# Shaping a minibinder for a response regulator

A glycine, the one amino acid without a side chain, lies on a helix of this target, with glutamates and hydrophobic residues around it. The protein is a response regulator from Burkholderiales, possibly just one domain of it.

Target sequence: MSVKAFVVEDNAAIREGLCEALWEMAGIETAGVAASEKAAVAWLTDEANDWDIAIVDLILEPGGSGFGVLHALRNRLPGRRMVVLTGLASADVRAKCEALGSDGVFDKAIETEALMDYCRSLAEGHAPGPAPASDPA

The starting design is a helical minibinder of 86 residues: MSRRELKRIAKRIFKNLYREWRRERRRRTGSDEYSEEDLREFSRILFRVARRIRNPELKRHLYLLILRIFGAEDFKEAIERLMKSD

Backbone model:
Amino acid sequence: MSVKAFVVEDNAAIREGLCEALWEMAGIETAGVAASEKAAVAWLTDEANDWDIAIVDLILEPGGSGFGVLHALRNRLPGRRMVVLTGLASADVRAKCEALGSDGVFDKAIETEALMDYCRSLAEGHAPGPAPASDPA
Amino acid sequence: MSRRELKRIAKRIFKNLYREWRRERRRRTGSDEYSEEDLREFSRILFRVARRIRNPELKRHLYLLILRIFGAEDFKEAIERLMKSD
């Protein structure tokens, strides 16, 4: 069974590039995308939609944020993963994301490779732990 | 080839494509000015180039570089920093 991803990112070029990278580097099909909190929550909570991992940017268009997406999905089906990819991955932000039920936080500047490794492990049937992401060197 | 060498090659590819994109825009428009939307178009060119790279490790490093640069809050500044590096 292939793993299906959902990407929440308001920059269209990065959104498209993340989908390509997920496929090329991790073998993960992207089932959907959203540019806003509202669209992401609507899609991810719709029972007709099948997904295994959501990759969420915290900084979205005005009037919404990735924190709201995490909160809305905190009581999701077992096995569904919510991970954050953000340029604002401070210790306080990581703690807030964990409190809102994220399975991991990845810094866009230094941890995008780690995100792809996490996704590849998920796709290969390994169950990466929900351990918080740290700041690797 | 080492990871450091592959990162250097990926950086060189990015820089060369950026210089060529800037030259072509200048030729076409008569100006060195470009918008945020113009840079988003450039990012699409970069991803198309990366997809066609046959060496899987080089492809990986170029994808990661593009995502890092264009994921920054001020990606114009991030590009300018990249162009001054090395």

All structures and outcomes here come from computer predictions and their scores, not from lab measurements. Each mutant is made from the running best and compared with it, and mutations always refer to the binder.

## 1. What does Y63H+R68K do?

The mutant ranks lower than the starting design, which stays the running best. On binder helix 3, Y63 originally lies against target E20 and E24, and R68 against target A109. Both replacements are shorter, and the binder can no longer be placed with confidence. Lost reach is a plausible cause, though neither mutation can be singled out.

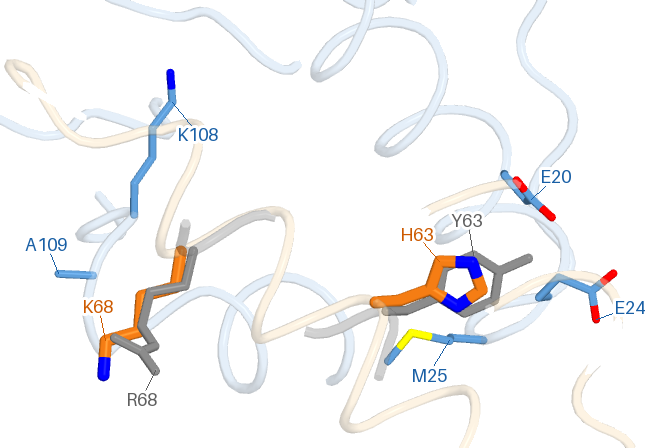
Y63H+R68K near target E20, E24, M25, K108 and A109, with old side chains gray, new ones orange and target residues blue. Throughout, dashed lines are the polar contacts of just the one model drawn; the discussion ignores those that don't recur across predictions.

## 2. How does R40A+F75N fare?

It ranks about the same and is not kept. R40, on binder helix 2, grazes target N11 and A13, and alanine retains only the brush with A13. F75, on binder helix 4, gives up a faint contact with target N11, while binder Y63 picks up target A21. Neither original side chain seems to contribute much.

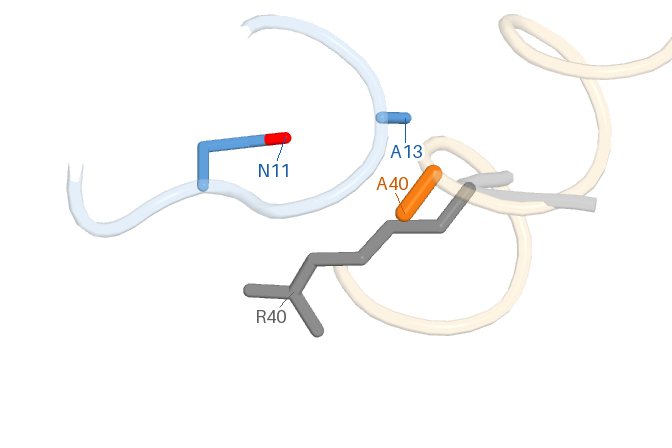
R40A beside target N11 and A13.

## 3. What happens with K59Y+G71Q?

Predicted binding is far worse, and the pair is dropped. Both positions lie on binder helix 3, where K59 forms a salt bridge with target E24 and G71 just reaches target I14 and K108. The mutant has no reliable placement. Tyrosine removes a positive charge and glutamine adds bulk where there was none, so either could be responsible.

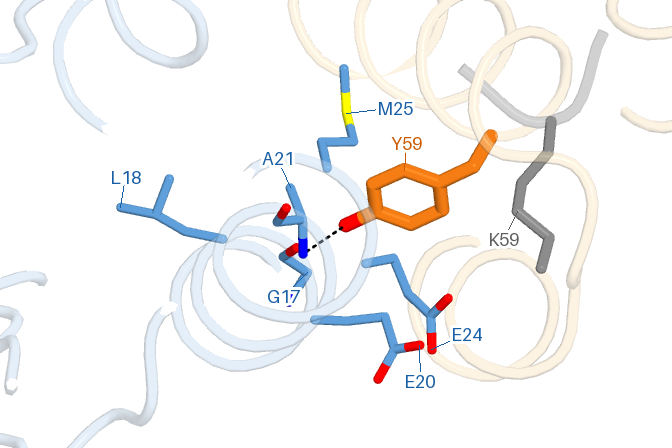
K59Y with target G17, L18, E20, A21, E24 and M25.

## 4. Where does E36R+R40Y rank?

It ranks higher and becomes the running best. On binder helix 2, Y40 rests against target A12 and A13, where arginine only skimmed N11 and A13. Binder position 36, previously without a lasting contact, now brushes target N11. Binder F70 also gains packing with target A13 and a backbone hydrogen bond to N11. An aromatic ring is a plausible cover for small alanines, but the two mutations share the credit.

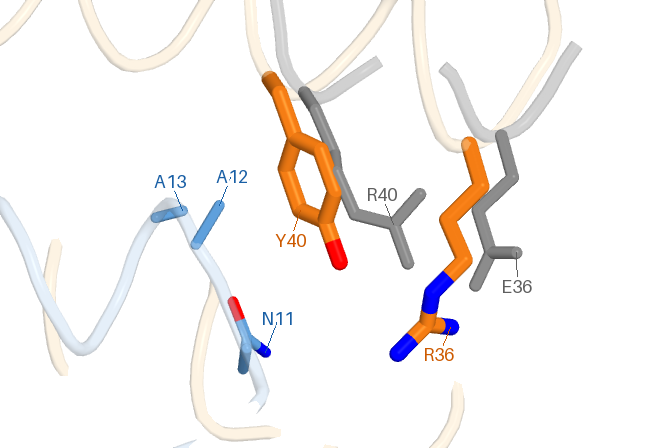
E36R+R40Y beside target N11, A12 and A13.

## 5. What comes of R3E+F70V?

This mutant is inferior by the score and is set aside. Reversing the charge at position 3, on binder helix 1, removes a salt bridge to target E113. On helix 3, V70 meets target I14 in place of phenylalanine's contacts with N11 and A13. Binder L67 also loses target L18, although Y40 gains target N11. Either mutation could account for the decline.

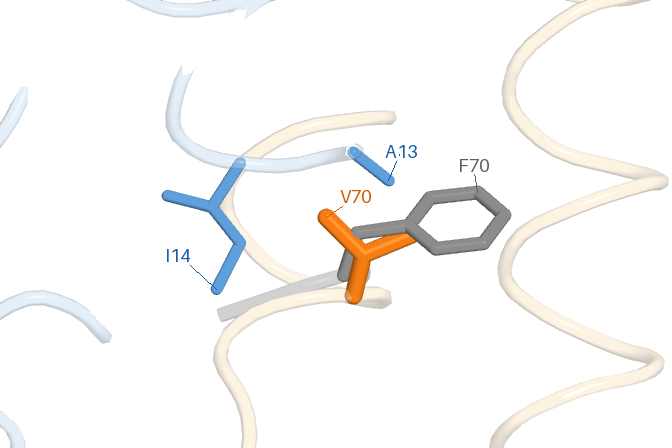
F70V next to target A13 and I14.

## 6. How does L64R compare?

It ranks far lower, so leucine stays. From binder helix 3, L64 nestles among target M25, T112 and E113, whereas the arginine mutant yields no trustworthy complex. The nearby glutamate might seem to invite a positive charge, but this spot probably needs compact hydrophobic packing.

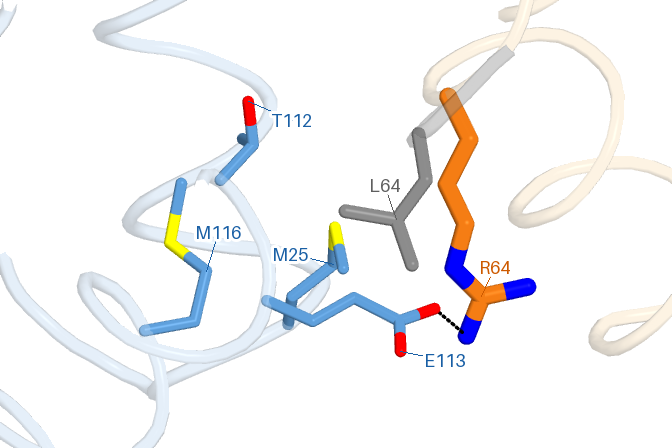
L64R among target M25, T112, E113 and M116.

## 7. What is the effect of L67I?

The mutant is predicted to bind worse and is not retained. L67, on binder helix 3, contacts target G17, L18 and T112, while isoleucine keeps only L18. An unfavorable approach between binder R60 and target R120 disappears too, evidently without compensating. Isoleucine has the same size as leucine but branches nearer the backbone, which suggests that shape matters here.

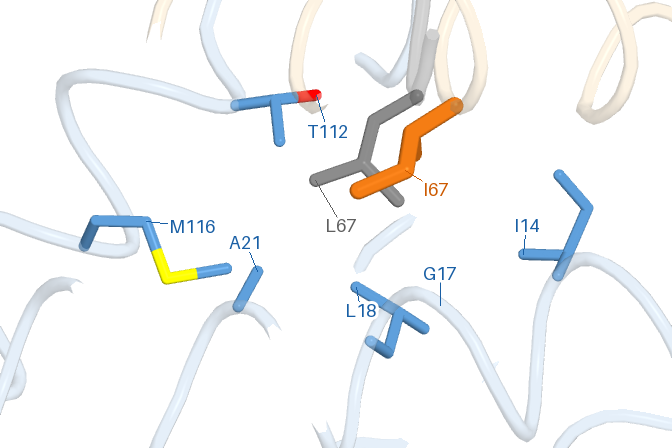
L67I with target I14, G17, L18, A21, T112 and M116.

## 8. What does D38E+F47R change?

It ranks far higher, and both mutations are carried forward. On binder helix 2, F47 lay over target G17. Arginine keeps that contact and extends along target E16 and E20, forming salt bridges with both. Binder Y63 also gains target A21.

The glycine presumably leaves room for a long side chain whose charged tip can reach the flanking acids. Binder position 38 has no stable contact before or after, so F47R is the likelier cause, though it is not tested alone.

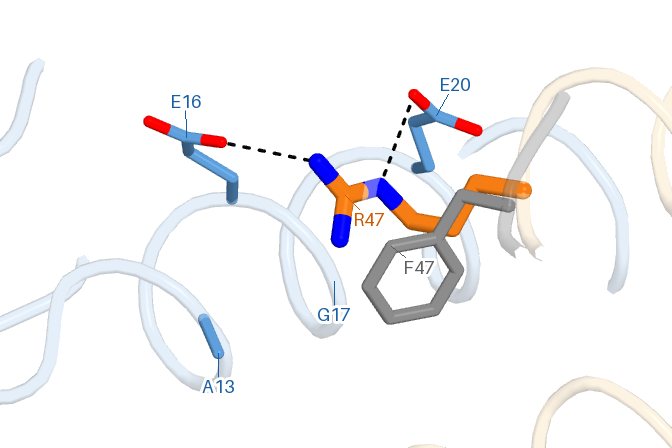
F47R beside target A13, E16, G17 and E20.

## 9. How does K59R+R60V turn out?

By the score it is far inferior, and the running best stands. On binder helix 3, K59 pairs with target E24. R60 lies against target M25 and E113 and forms salt bridges with E113 and D117, despite the like charge of target R120 nearby. The mutant's position on the target is uncertain. K59R preserves charge, making the loss of R60's bridges the more natural suspect.

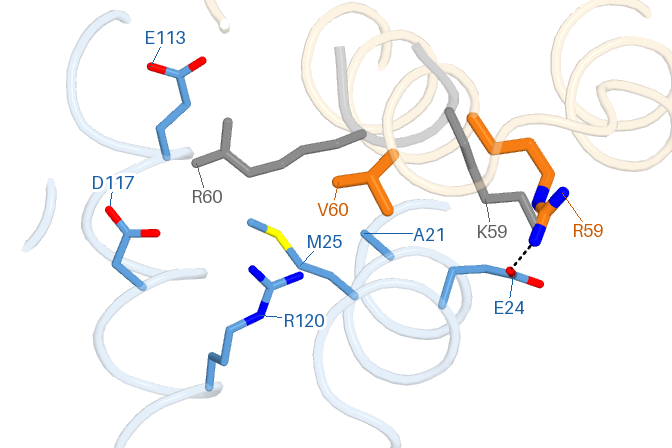
K59R+R60V near target E24, M25, E113, D117 and R120.

## 10. What follows from R3K+F75P?

The pair ranks lower and is discarded. Lysine at binder position 3 maintains the salt bridge with target E113. P75 loses a glancing contact with target N11, while binder Y40 gains a hydrogen bond to that residue. These small shifts hardly explain the result, but proline may disturb binder helix 4.

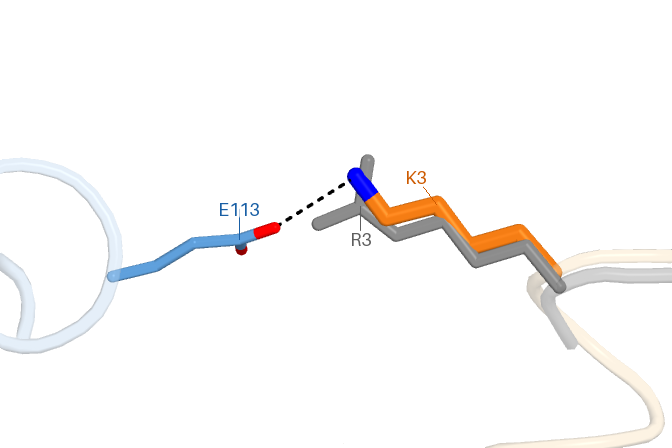
R3K beside target E113.

## 11. Where does Y40H+R47M land?

It is predicted to bind far worse, so Y40 and R47 remain. In the running best, these helix 2 residues cover target A12 and A13 and the stretch formed by E16, G17 and E20. No dependable arrangement emerges for the mutant. Histidine offers a smaller ring and methionine cannot form salt bridges, and both losses may count.

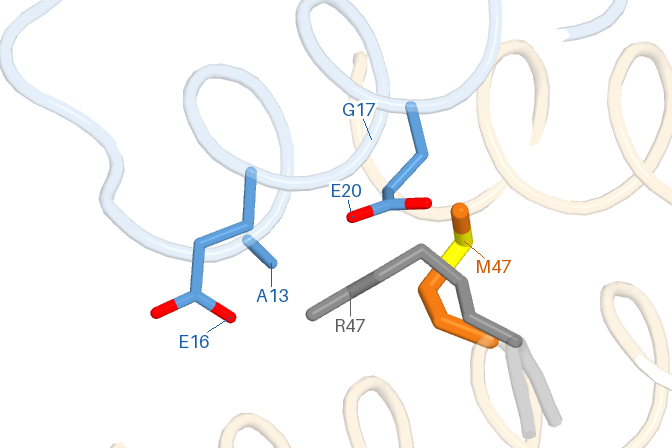
R47M with target A13, E16, G17 and E20.

## 12. What does L67W do?

It ranks far lower and is rejected. Binder L67 fits against target G17, L18 and T112, but with tryptophan the prediction cannot settle on a docking position. The large ring system probably overfills the space. Together with L67I, this points to a spot that is selective about both size and shape.

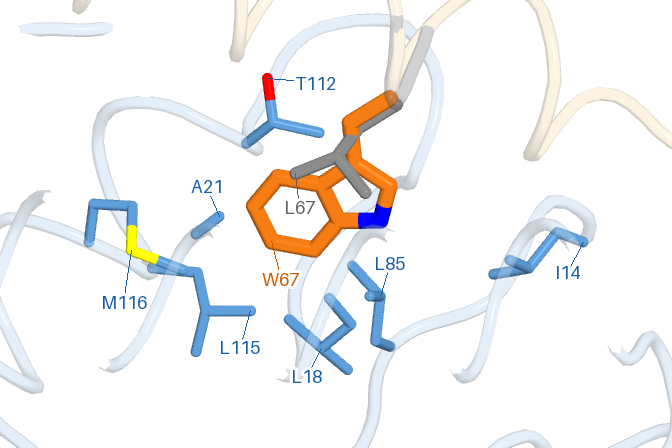
L67W among target I14, L18, A21, L85, T112, L115 and M116.

## 13. How does F70M fare?

The mutant is superior by the score and takes over as the running best. On binder helix 3, F70 contacted target A13 and made a backbone hydrogen bond to N11. Methionine gives up that bond but lies against both A13 and I14, perhaps because a flexible chain follows this hydrophobic surface better than a rigid ring or a short valine.

Neighbors shift as well. Binder Y40 trades target A12 for a hydrogen bond to N11, L67 moves from target G17 to A21, and R47 loses its packing with target E16 while keeping the salt bridge.

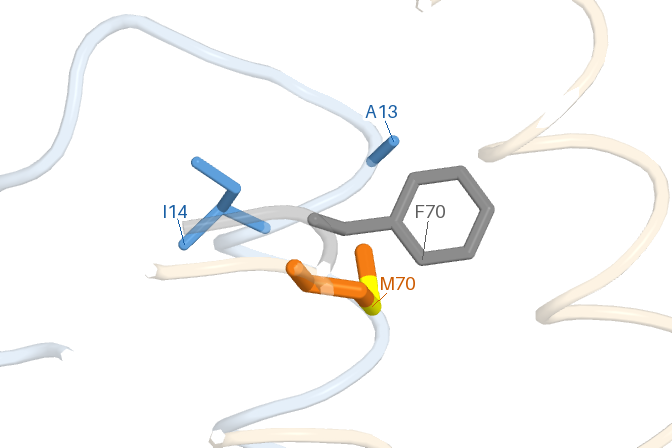
F70M next to target A13 and I14.

## 14. What happens with R52K+M70F?

Predicted binding is worse, and neither mutation is kept. Position 52, on binder helix 2, makes no lasting contact with either side chain. Binder F70 recovers its backbone bond to target N11 and loses I14, while Y40, R47 and L67 largely return to their earlier contacts. The result fits a simple reversal of the previous gain.

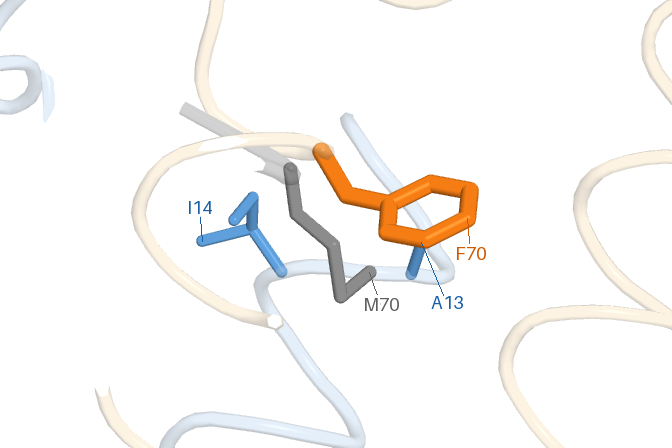
M70F beside target A13 and I14.

## 15. How does R68E+M70F compare?

It ranks about level with the running best, which stays in place. Binder F70 again exchanges target I14 for the bond to N11. On the same helix, R68 only grazed target A109, and E68 lightly touches K108, A109 and T112. Glutamate near the target's lysine may offset the cost of phenylalanine, but R68E is not tested alone.

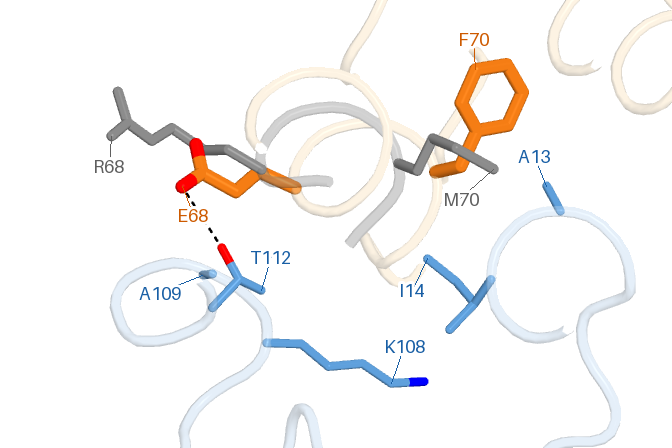
R68E+M70F with target A13, I14, K108, A109 and T112.

## 16. What is the effect of D74S?

The mutant ranks far lower, so aspartate stays. This binder loop position has no persistent target contact in either form. Elsewhere, binder Y40 loses target N11, L67 swaps target A21 for G17 and L18, and R47 gains packing with target E16. The contacts do not readily explain so large a drop. Aspartate may help hold the loop or the start of helix 4 in shape.

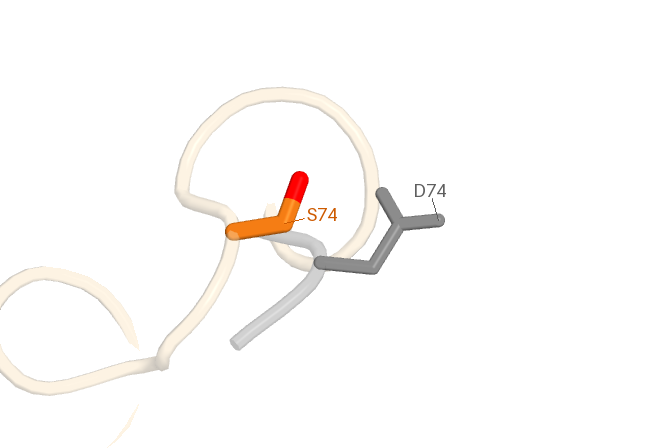
D74S, with no target residue close enough to be drawn.

## 17. What comes of M70F+E80D?

It is far inferior by the score and goes no further. Binder F70 retains target A13 and I14 this time and adds the backbone bond to N11. Binder Y40 shifts from target N11 to A12 and E16, and R47 loses target G17. Position 80, on binder helix 4, has no steady partner on the target either way. Aspartate suits helices less well than glutamate, which might compound the cost of M70F.

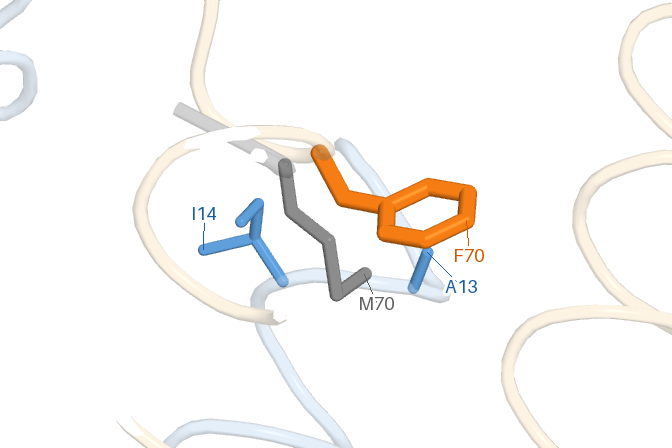
M70F near target A13 and I14.

## 18. Where does R3K rank?

Its rank is essentially unchanged, and arginine stays. Although binder R3 paired with target E113 in earlier designs, it has no stable contact in the running best, and neither does lysine. Helix 1 appears to tolerate this conservative swap.

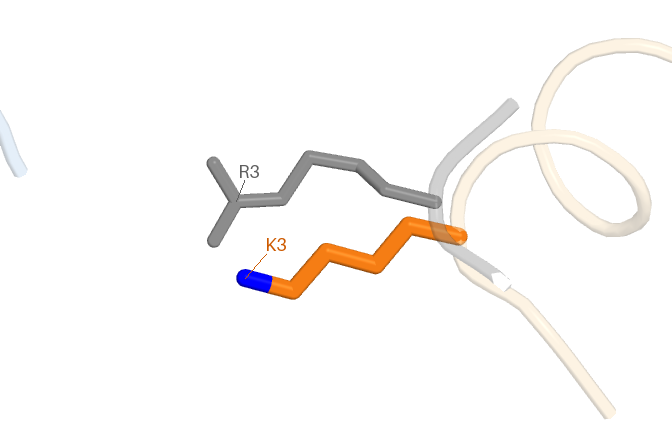
R3K, with no target residue near enough to show.

## 19. What does R3K+L17A do?

Predicted binding is about the same, and the running best is retained. Neither of these binder helix 1 positions holds a target contact before or after. Trimming the leucine could have upset the binder's own packing, but the ranking shows no clear cost.

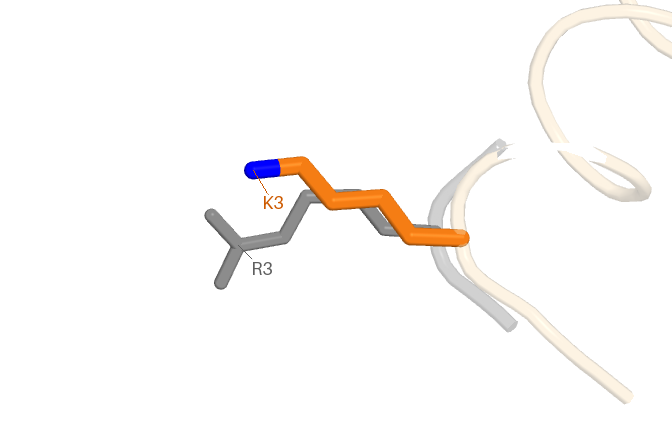
R3K, without any target residue in drawing range.

## The overall best design

The best design is mutant 13, which carries E36R+D38E+R40Y+F47R+F70M. It ranks far higher than the start, and its interface is predicted with confidence.

Final sequence: MSRRELKRIAKRIFKNLYREWRRERRRRTGSDEYSREELYEFSRILRRVARRIRNPELKRHLYLLILRIMGAEDFKEAIERLMKSD

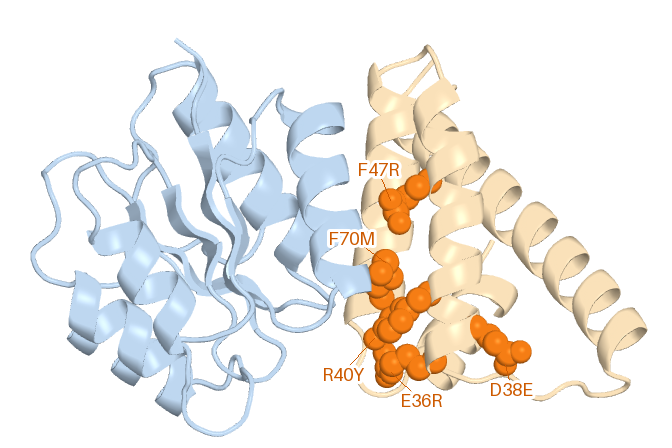
The whole final complex, with the target pale blue, the binder pale orange and side chains that differ from the start as orange spheres.

## What this target wants from a binder

The predictions favor long, positive side chains facing the target's acids. On binder helix 2, R44 pairs with target E16, R51 with E20, and R47 crosses G17 to reach both. On helix 3, K59 pairs with target E24, and R60 with E113 and D117.

Alongside these charges, they favor well-fitted hydrophobic residues: leucine at binder position 64 against target M25, leucine at 67 against target A21 and T112, and methionine at 70 over target A13 and I14. Tyrosines combine packing with hydrogen bonds, as binder Y40 covers target A13 and bonds to N11, while Y63 spans target E20, A21, E24 and M25 and bonds to E20.

The predictions argue against arginine at binder position 64 and isoleucine or tryptophan at 67. Removing the positive charge at 47, 59 or 60 also looks costly, though that evidence comes from paired mutations. Away from the interface, they favor keeping binder D74 and suggest caution with proline or aspartate substitutions in helix 4.